# Side-chain swaps in a minibinder against a bacterial HPr domain

The target was a bacterial HPr domain-containing protein, and the binder was a 69-residue, three-helix miniprotein.

Target sequence: MSQRTIIFSSPEDVLNFVRTVEKYPYDMDLESGRAVVDAKSLLGLMNLGLNKEIELKVYDENCQDLFDEISEYFAA

Starting binder: PFDIQKVVKELMELLEGASPAVKKAVDRAILDKYEKAKEADDDESVDVKLFNILQEVLPEVKAKKAAQQ

Computed backbone of the complex, before any changes:
């Protein structure tokens, strides 16, 4: 399992994120507080909200190709 | 003026209990409509495009849910 902290700054970020991650075969979750959402669920992500830290959990240890493409969303 | 998150919450409540396939189909419809809106009007803001799309999709989901009863 690989984990990164991400932030969405706009609804367009959410749309672009989902389009990107849906191309990859990994199972992935986003967590915010008590909420857990499939990272490939557009409505779920829109419901998490903007401008706050969200934990991305990718259930594969070999996902650097994904992380390279989504690094613009990383908080740190 | 645009409360995208309120419309999203309403959609998710309507889709509660729906199959994963139905939820994915709704997500796909939103994504496809967004891509078409970008091609049609590049000057309109993302927020306006998305709000209009969600307002279009919402009654379609409501109609399908009513038909299941």
């Amino acid at each position: 399992m690989s984990q990164r902290t991400i932030i969405f700054s706009s609804p367009e970020d959410v749309l672009n994120f989902v389009r990107t991650v849906e191309k990859y075969p990994y199972d992935m979750d986003l967590e915010s507080g008590r909420a857990v959402v499939d990272a490939k669920s557009l409505l779920g992500l829109m419901n998490l909200g903007l401008n706050k830290e969200i934990e991305l959990k990718v259930y594969d240890e070999n996902c650097q190709d994904l992380f390279d493409e989504i690094s613009e969303y990383f908080a740190a | 003026p645009f409360d995208i998150q309120k419309v999203v919450k309403e959609l998710m409540e309507l889709l509660e209990g729906a199959s994963p396939a139905v939820k994915k189909a709704v997500d796909r419809a939103i994504l496809d409509k967004y891509e078409k809106a970008k091609e049609a009007d590049d000057d309109e803001s993302v927020d306006v495009k998305l709000f209009n799309i969600l307002q279009e999709v919402l009654p379609e989901v409501k109609a399908k849910k009513a038909a299941q009863q």

The target's site comprised helical residues from Pro11 to Glu22, loop residues Lys40 and Ser41, and a helical stretch from Leu42 to Asn47. All structures, and every gain, loss or tie reported here, were computed rather than measured.

## 1. V26L+L50Y

V26L+L50Y was flagged for a large predicted loss of affinity. Binder position 26 still only grazed target Leu43, and Tyr50 lay against target Met46 as leucine had. Binder Lys38 gained a salt bridge to target Glu12, while Lys9 lost its hydrogen bond to target Asn47. These modest shifts did not explain so large a drop.

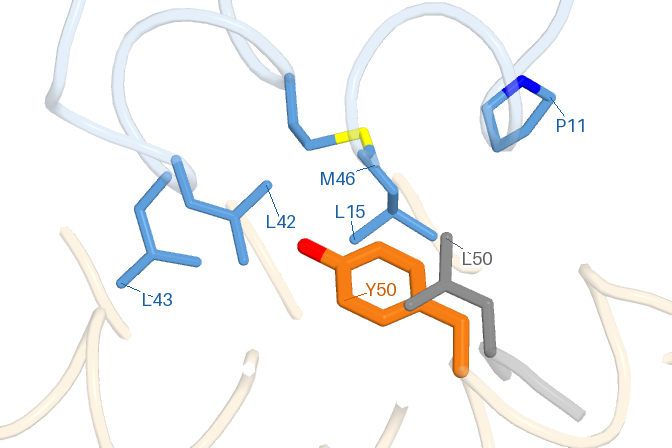
L50Y near target Leu15 and Met46, with the old side chain gray, the new one orange and target residues blue. Throughout, dashed lines are the polar contacts of just the one model drawn; the text goes by what most predictions agree on, which may be fewer bonds.

## 2. K9Q+K24R+L31M+A40E

K9Q+K24R+L31M+A40E likely made the binder neither tighter nor looser than the best design so far. Binder Gln9 kept the hydrogen bond to target Asn47, and Met31 added target Val18 to leucine's contacts with Arg19 and Leu42. Binder Arg24 lost lysine's hydrogen bond to the target's Lys40 backbone, and Glu40 made no lasting contact. The swaps were not kept.

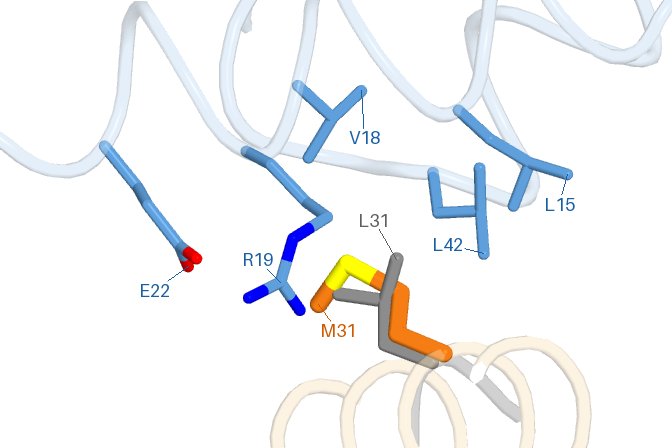
L31M beside target Val18, Arg19 and Leu42.

## 3. I4K+Q5I+V8W+L11F

For I4K+Q5I+V8W+L11F, the computed change in binding was a large decrease, and the binder could not be placed reliably. Binder Val8 had sat against target Leu43, Met46 and Asn47, Leu11 against Leu43, and Gln5 had hydrogen-bonded to the backbone of Met46 and Asn47. Aromatic rings may have overfilled this face of helix 1, although no swap was isolated.

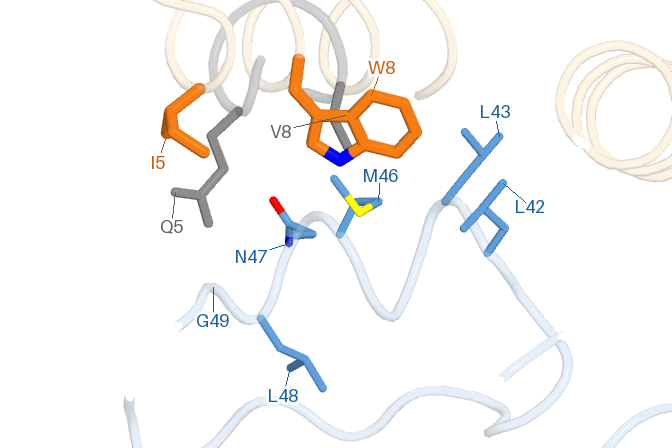
V8W and Q5I near target Leu43, Met46 and Asn47.

## 4. L11F+Y34K

Carrying L11F+Y34K, the binder was expected to attach far less firmly, and its position became uncertain. Binder Leu11 had contacted target Leu43, and Tyr34 had covered target Leu15. Phenylalanine may have crowded the first contact, or charged lysine may have made a poor cover for the second.

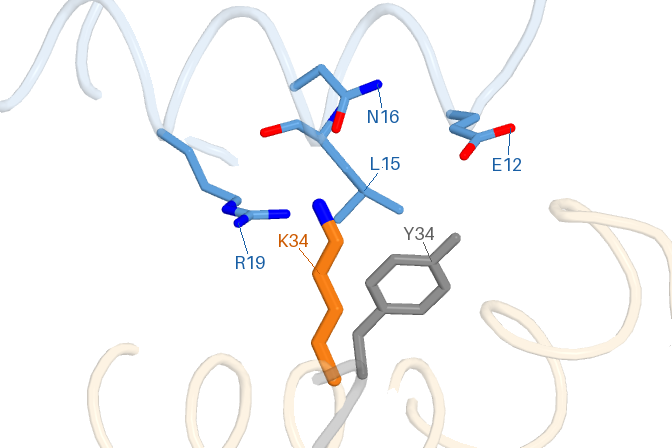
Y34K, laid onto the earlier design's pose, near target Glu12, Leu15 and Arg19.

## 5. I4V+Q5E+M12T+D27P

Taken as a whole, I4V+Q5E+M12T+D27P was predicted to bind far less tightly than the best design so far. Binder Asp27 had accepted hydrogen bonds from the backbone of target Leu42 and Leu43, which proline cannot do with its side chain. Binder Glu5 lost glutamine's backbone bonds, and Thr12 traded methionine's packing on target Leu43 and Asn47 for a hydrogen bond to Asn47. Any of these losses could have contributed.

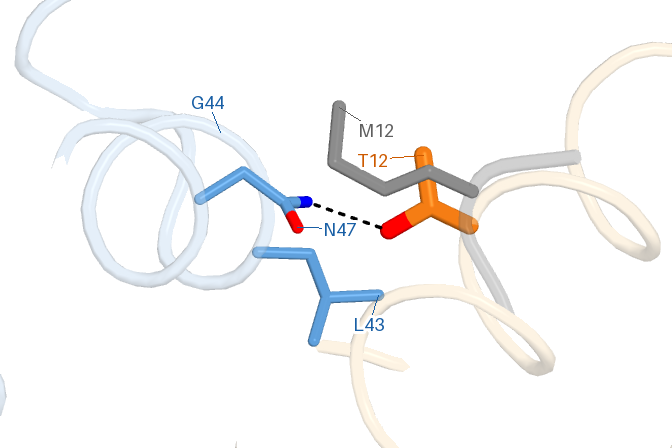
M12T beside target Leu43, Gly44 and Asn47.

## 6. Q5M+L50I

In the model, Q5M+L50I probably left recognition of the target about the same. Binder Met5 replaced glutamine's hydrogen bonds with packing against target Met46 and Asn47. Binder Ile50 left target Met46 for Pro11, Glu12 and Leu15, while Ile4 reached target Pro11 and Tyr34 hydrogen-bonded to target Glu12. The new contacts may only have offset those lost, and the starting design stayed ahead.

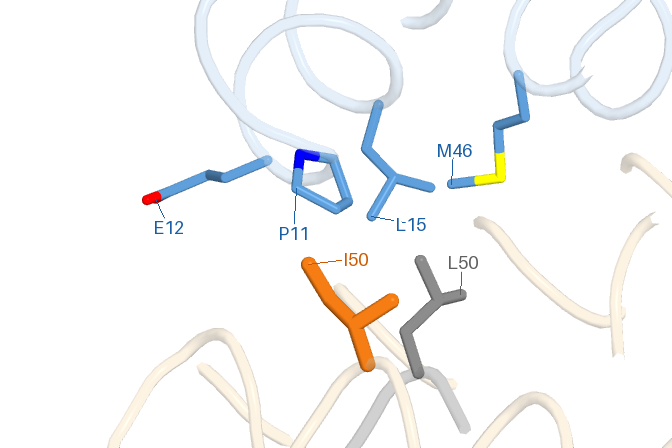
L50I among target Pro11, Glu12, Leu15 and Met46.

## 7. P1Q+Q5M+V46P+L50I

P1Q+Q5M+V46P+L50I was flagged for a predicted affinity gain and became the best design so far. The new contacts of design 6 reappeared, and binder Leu31 also reached target Leu15. Binder Gln1 brushed target Pro11, and Pro46 rested on target Glu12 as valine had. The comparison with design 6 pointed to P1Q, V46P or both, perhaps by helping the binder settle against the target's Pro11 to Leu15 stretch. All four swaps were carried forward.

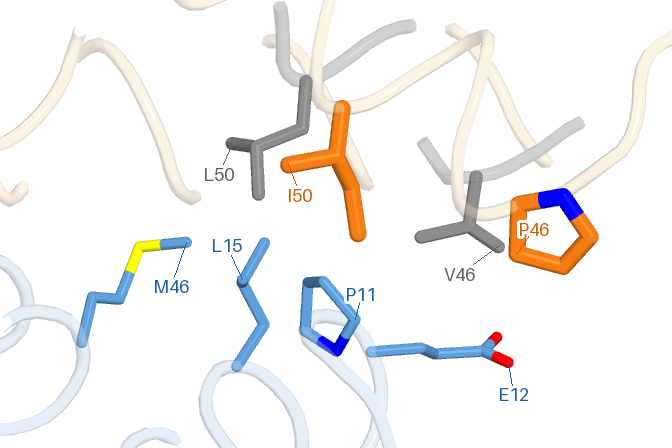
L50I and V46P near target Pro11, Glu12 and Leu15.

## 8. K9Q+E10Q

K9Q+E10Q likely left modelled binding as tight as before and was not kept. Binder Gln9 only skimmed target Asn47, where lysine had formed a hydrogen bond, and position 10 stayed clear of the target. That bond therefore appeared dispensable.

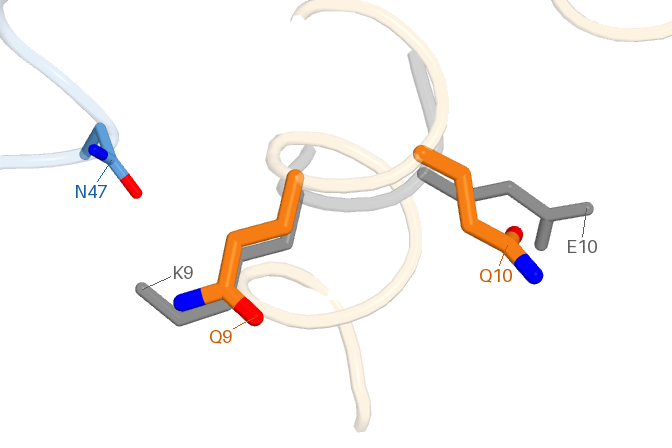
K9Q and E10Q with target Asn47.

## 9. Q1R+D27E+R28Y+Y34H

The computed effect of Q1R+D27E+R28Y+Y34H was a large decrease in binding. Binder Glu27 kept the bonds to the target's Leu42 and Leu43 backbone and added one to Ser41, but binder Ile30 lost target Leu43. Binder Tyr28 replaced a salt bridge to target Glu22 with a hydrogen bond and packing, His34 kept target Leu15 but lost Glu12, and Arg1 made no lasting contact. The longer acid may have displaced helix 2, though the other swaps could equally have been responsible.

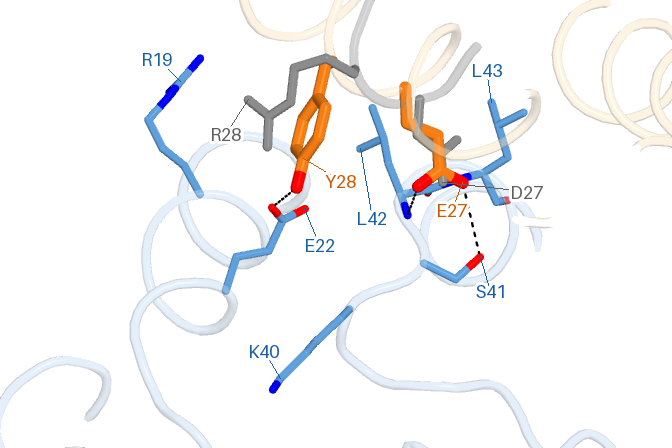
D27E and R28Y near target Glu22, Ser41, Leu42 and Leu43.

## 10. I4D+D27L

With I4D+D27L, the binder was expected to hold far less firmly, and no dependable pose emerged. Aspartate put a charge where binder Ile4 had packed against target Pro11. Leucine at binder position 27 could not accept hydrogen bonds from the target's Leu42 and Leu43 backbone. Either mismatch might have sufficed.

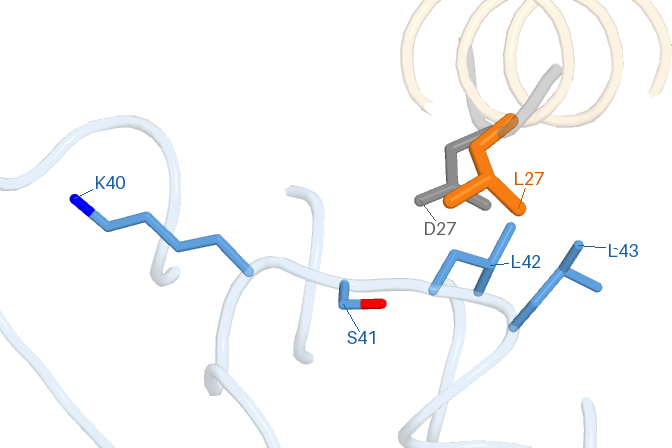
D27L, laid onto the earlier design's pose, beside target Ser41, Leu42 and Leu43.

## 11. M5L+D27L+D47I+I50Q

The M5L+D27L+D47I+I50Q variant was predicted to bind much less tightly than the best design so far, and its placement was unresolved. It again removed the binder's Asp27 carboxylate. It also put polar glutamine where binder Ile50 had met target Pro11, Glu12 and Leu15, and altered Met5 and Asp47, both in contact with the target. Losing Asp27 was a plausible cause, but was not tested alone.

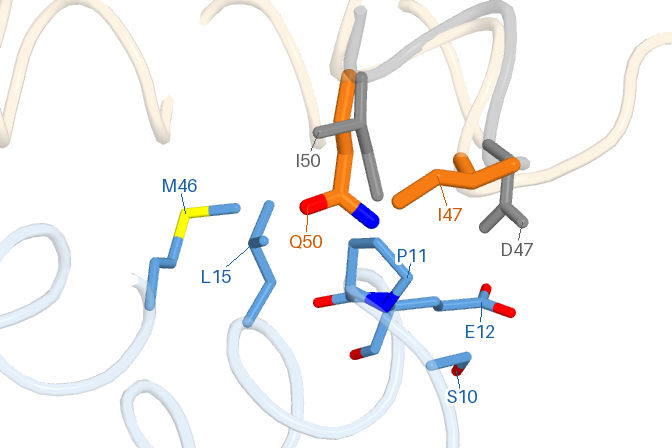
I50Q and D47I, laid onto the earlier design's pose, near target Pro11, Glu12 and Leu15.

## 12. V22I+K49L

According to the model, V22I+K49L probably left recognition intact. Neither binder position made a lasting contact with the target before or after, consistent with the tie. Neither swap was kept.

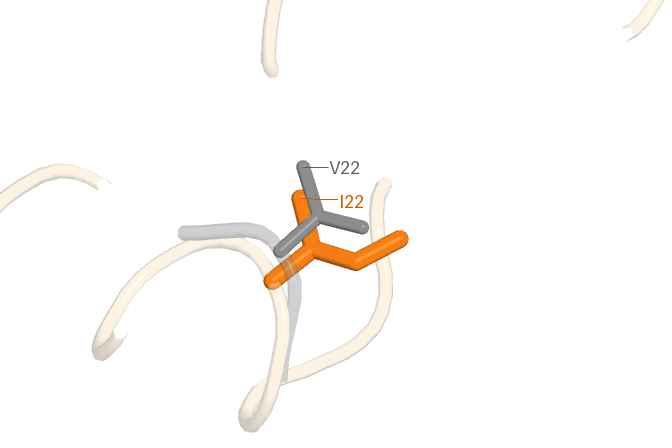
V22I, with no target residue close enough to be drawn.

## 13. M5Y+D27A+R28Y+L54I

M5Y+D27A+R28Y+L54I drew a flag for a large predicted affinity loss, with no trustworthy pose. In the binder, Ala27 could not bond to the target's backbone as aspartate had, and Tyr28 lacked the charge that had paired with target Glu22. Tyr5 added bulk where methionine had met target Met46 and Asn47, whereas Leu54 had scarcely reached Met46. The lost polar pairings offered one likely explanation.

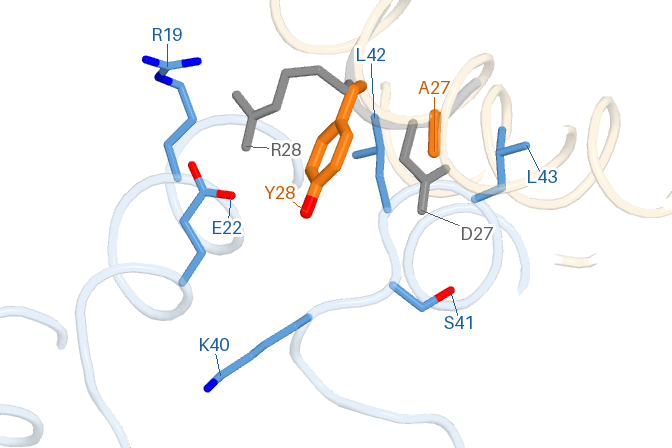
D27A and R28Y, laid onto the earlier design's pose, near target Glu22, Leu42 and Leu43.

## 14. I4V+I50F

I4V+I50F likely made the binder far looser than the best design so far in the model. The shorter binder Val4 barely reached target Pro11, and Phe50 kept target Pro11 and Leu15 but exchanged Glu12 for Met46. Binder Leu31 lost target Leu15, and binder Tyr34 and Lys9 lost their hydrogen bonds. Together with design 1, this suggested that an aromatic ring fitted poorly at position 50, although both designs had a second swap.

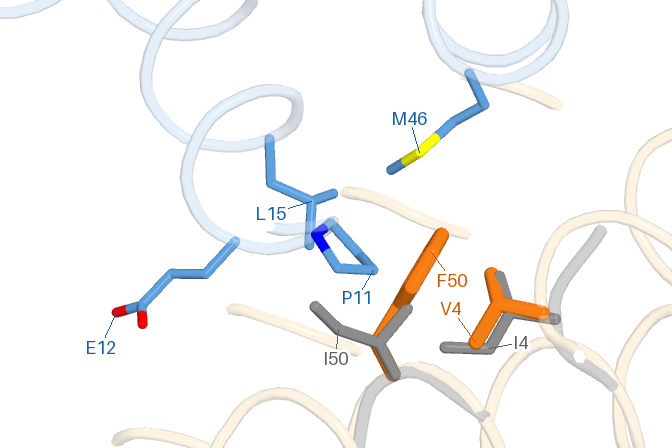
I50F and I4V near target Pro11, Leu15 and Met46.

## 15. K6G+P59V

For K6G+P59V, the computed change in binding was an increase, and it became the best design so far. Neither binder position had a lasting target contact before or after, and binder Asp47 lost its contact with target Pro11, so contacts did not explain the gain. Replacing a proline within helix 3 may have steadied the fold, but the swaps were not separated. Both were carried forward.

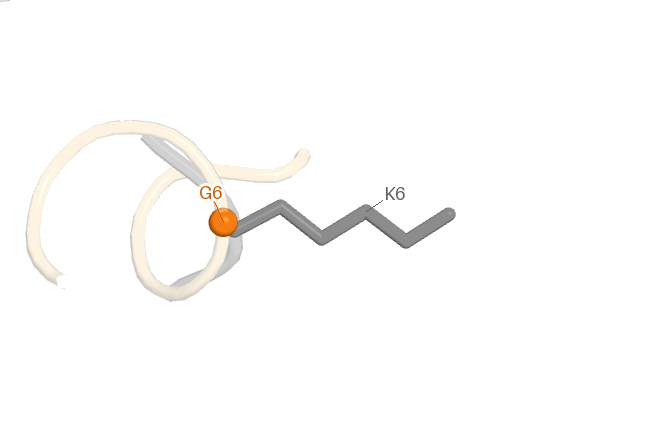
K6G, with no target residue close enough to be drawn.

## 16. L15M+R28K+I30L+Y34D

Carrying L15M+R28K+I30L+Y34D, the binder was expected to attach much less firmly, and its pose was uncertain. Binder Tyr34 had packed on target Leu15 and hydrogen-bonded to Glu12, so aspartate removed the ring and probably brought like charges together. The milder swaps altered binder Ile30 (against target Leu42 and Leu43), Arg28 (paired with target Glu22) and the peripheral Leu15, and may also have contributed.

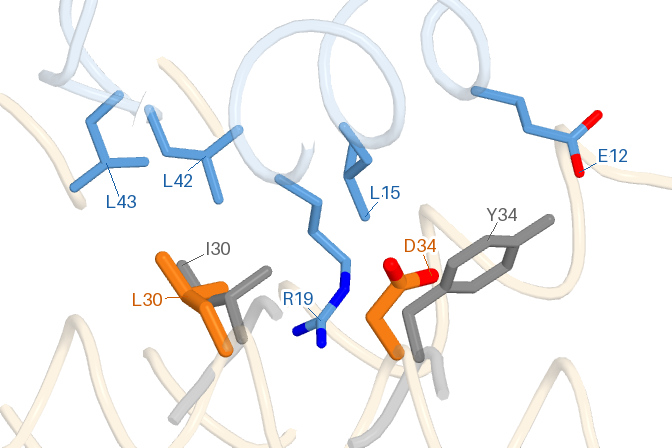
Y34D and I30L, laid onto the earlier design's pose, near target Glu12, Leu15, Leu42 and Leu43.

## 17. K9Q+Q68A

The K9Q+Q68A variant was predicted to bind about as tightly as the best design so far and was not kept. Binder Gln9 hydrogen-bonded to target Asn47 as lysine had, and position 68 remained off the interface. Position 9 again seemed not to need a charge.

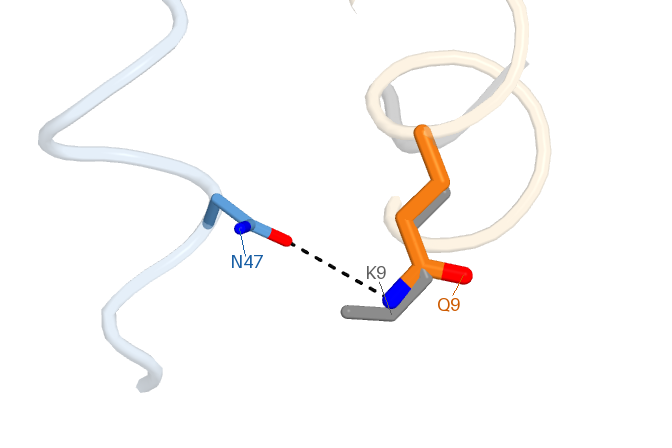
K9Q beside target Asn47.

## 18. K49L+K64A

In the model, K49L+K64A probably left recognition unchanged, and it was not kept. Both binder positions lay off the interface. Binder Arg28 no longer sat close to the like charge of target Arg19, but this brought no evident benefit.

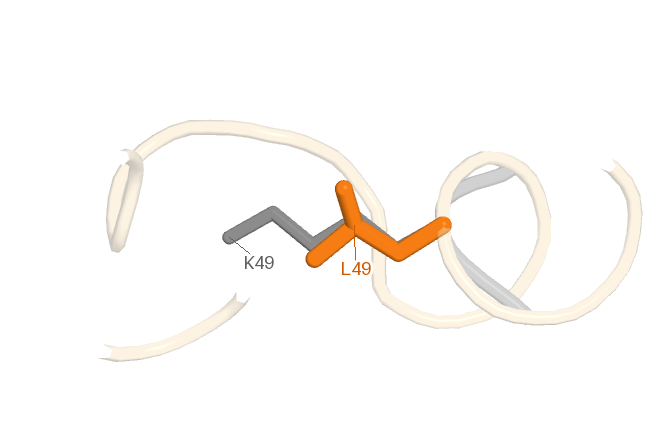
K49L, with no target residue close enough to be drawn.

## The best design and the target's preferences

Design 15 was the best overall, carrying P1Q+Q5M+K6G+V46P+L50I+P59V. It was predicted to bind far better than the starting design, with a confidently modelled interface.

Final binder: QFDIMGVVKELMELLEGASPAVKKAVDRAILDKYEKAKEADDDESPDVKIFNILQEVLVEVKAKKAAQQ

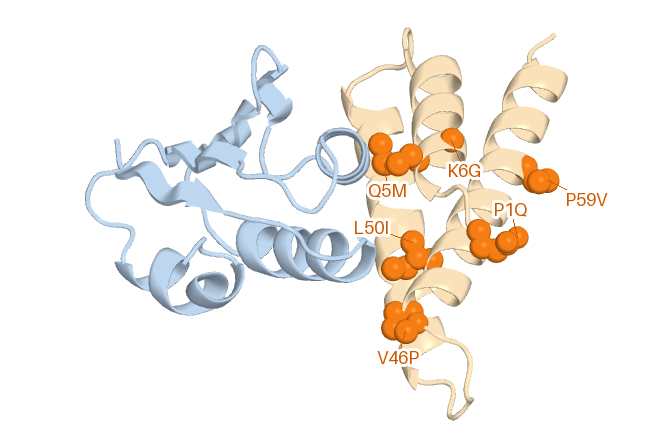
The whole final complex, with the target pale blue, the binder pale orange and side chains that differ from the start as orange spheres.

The predictions favored aliphatic side chains over two patches of the target. Binder Met5, Val8, Leu11, Met12 and Ile30 covered the patch formed by target Leu42, Leu43, Met46 and Asn47. Binder Ile4, Leu31, Pro46 and Ile50 met the patch around target Pro11, Glu12 and Leu15.

They also favored keeping the binder's polar partners: Asp27 at the backbone of target Leu42 and Leu43, Tyr34 over target Leu15 and bonded to Glu12, and Arg28 opposite target Glu22. Binder Glu35 paired with target Arg19 but was never varied. Position 9 accepted lysine or glutamine, and position 31 tolerated methionine.

Every design that replaced binder Asp27, Arg28 or Tyr34, changed Ile4, or put an aromatic ring at position 5, 8, 11 or 50 fared far worse. Because swaps always came in groups, these were inferences about each position, but the predictions favored avoiding all such changes.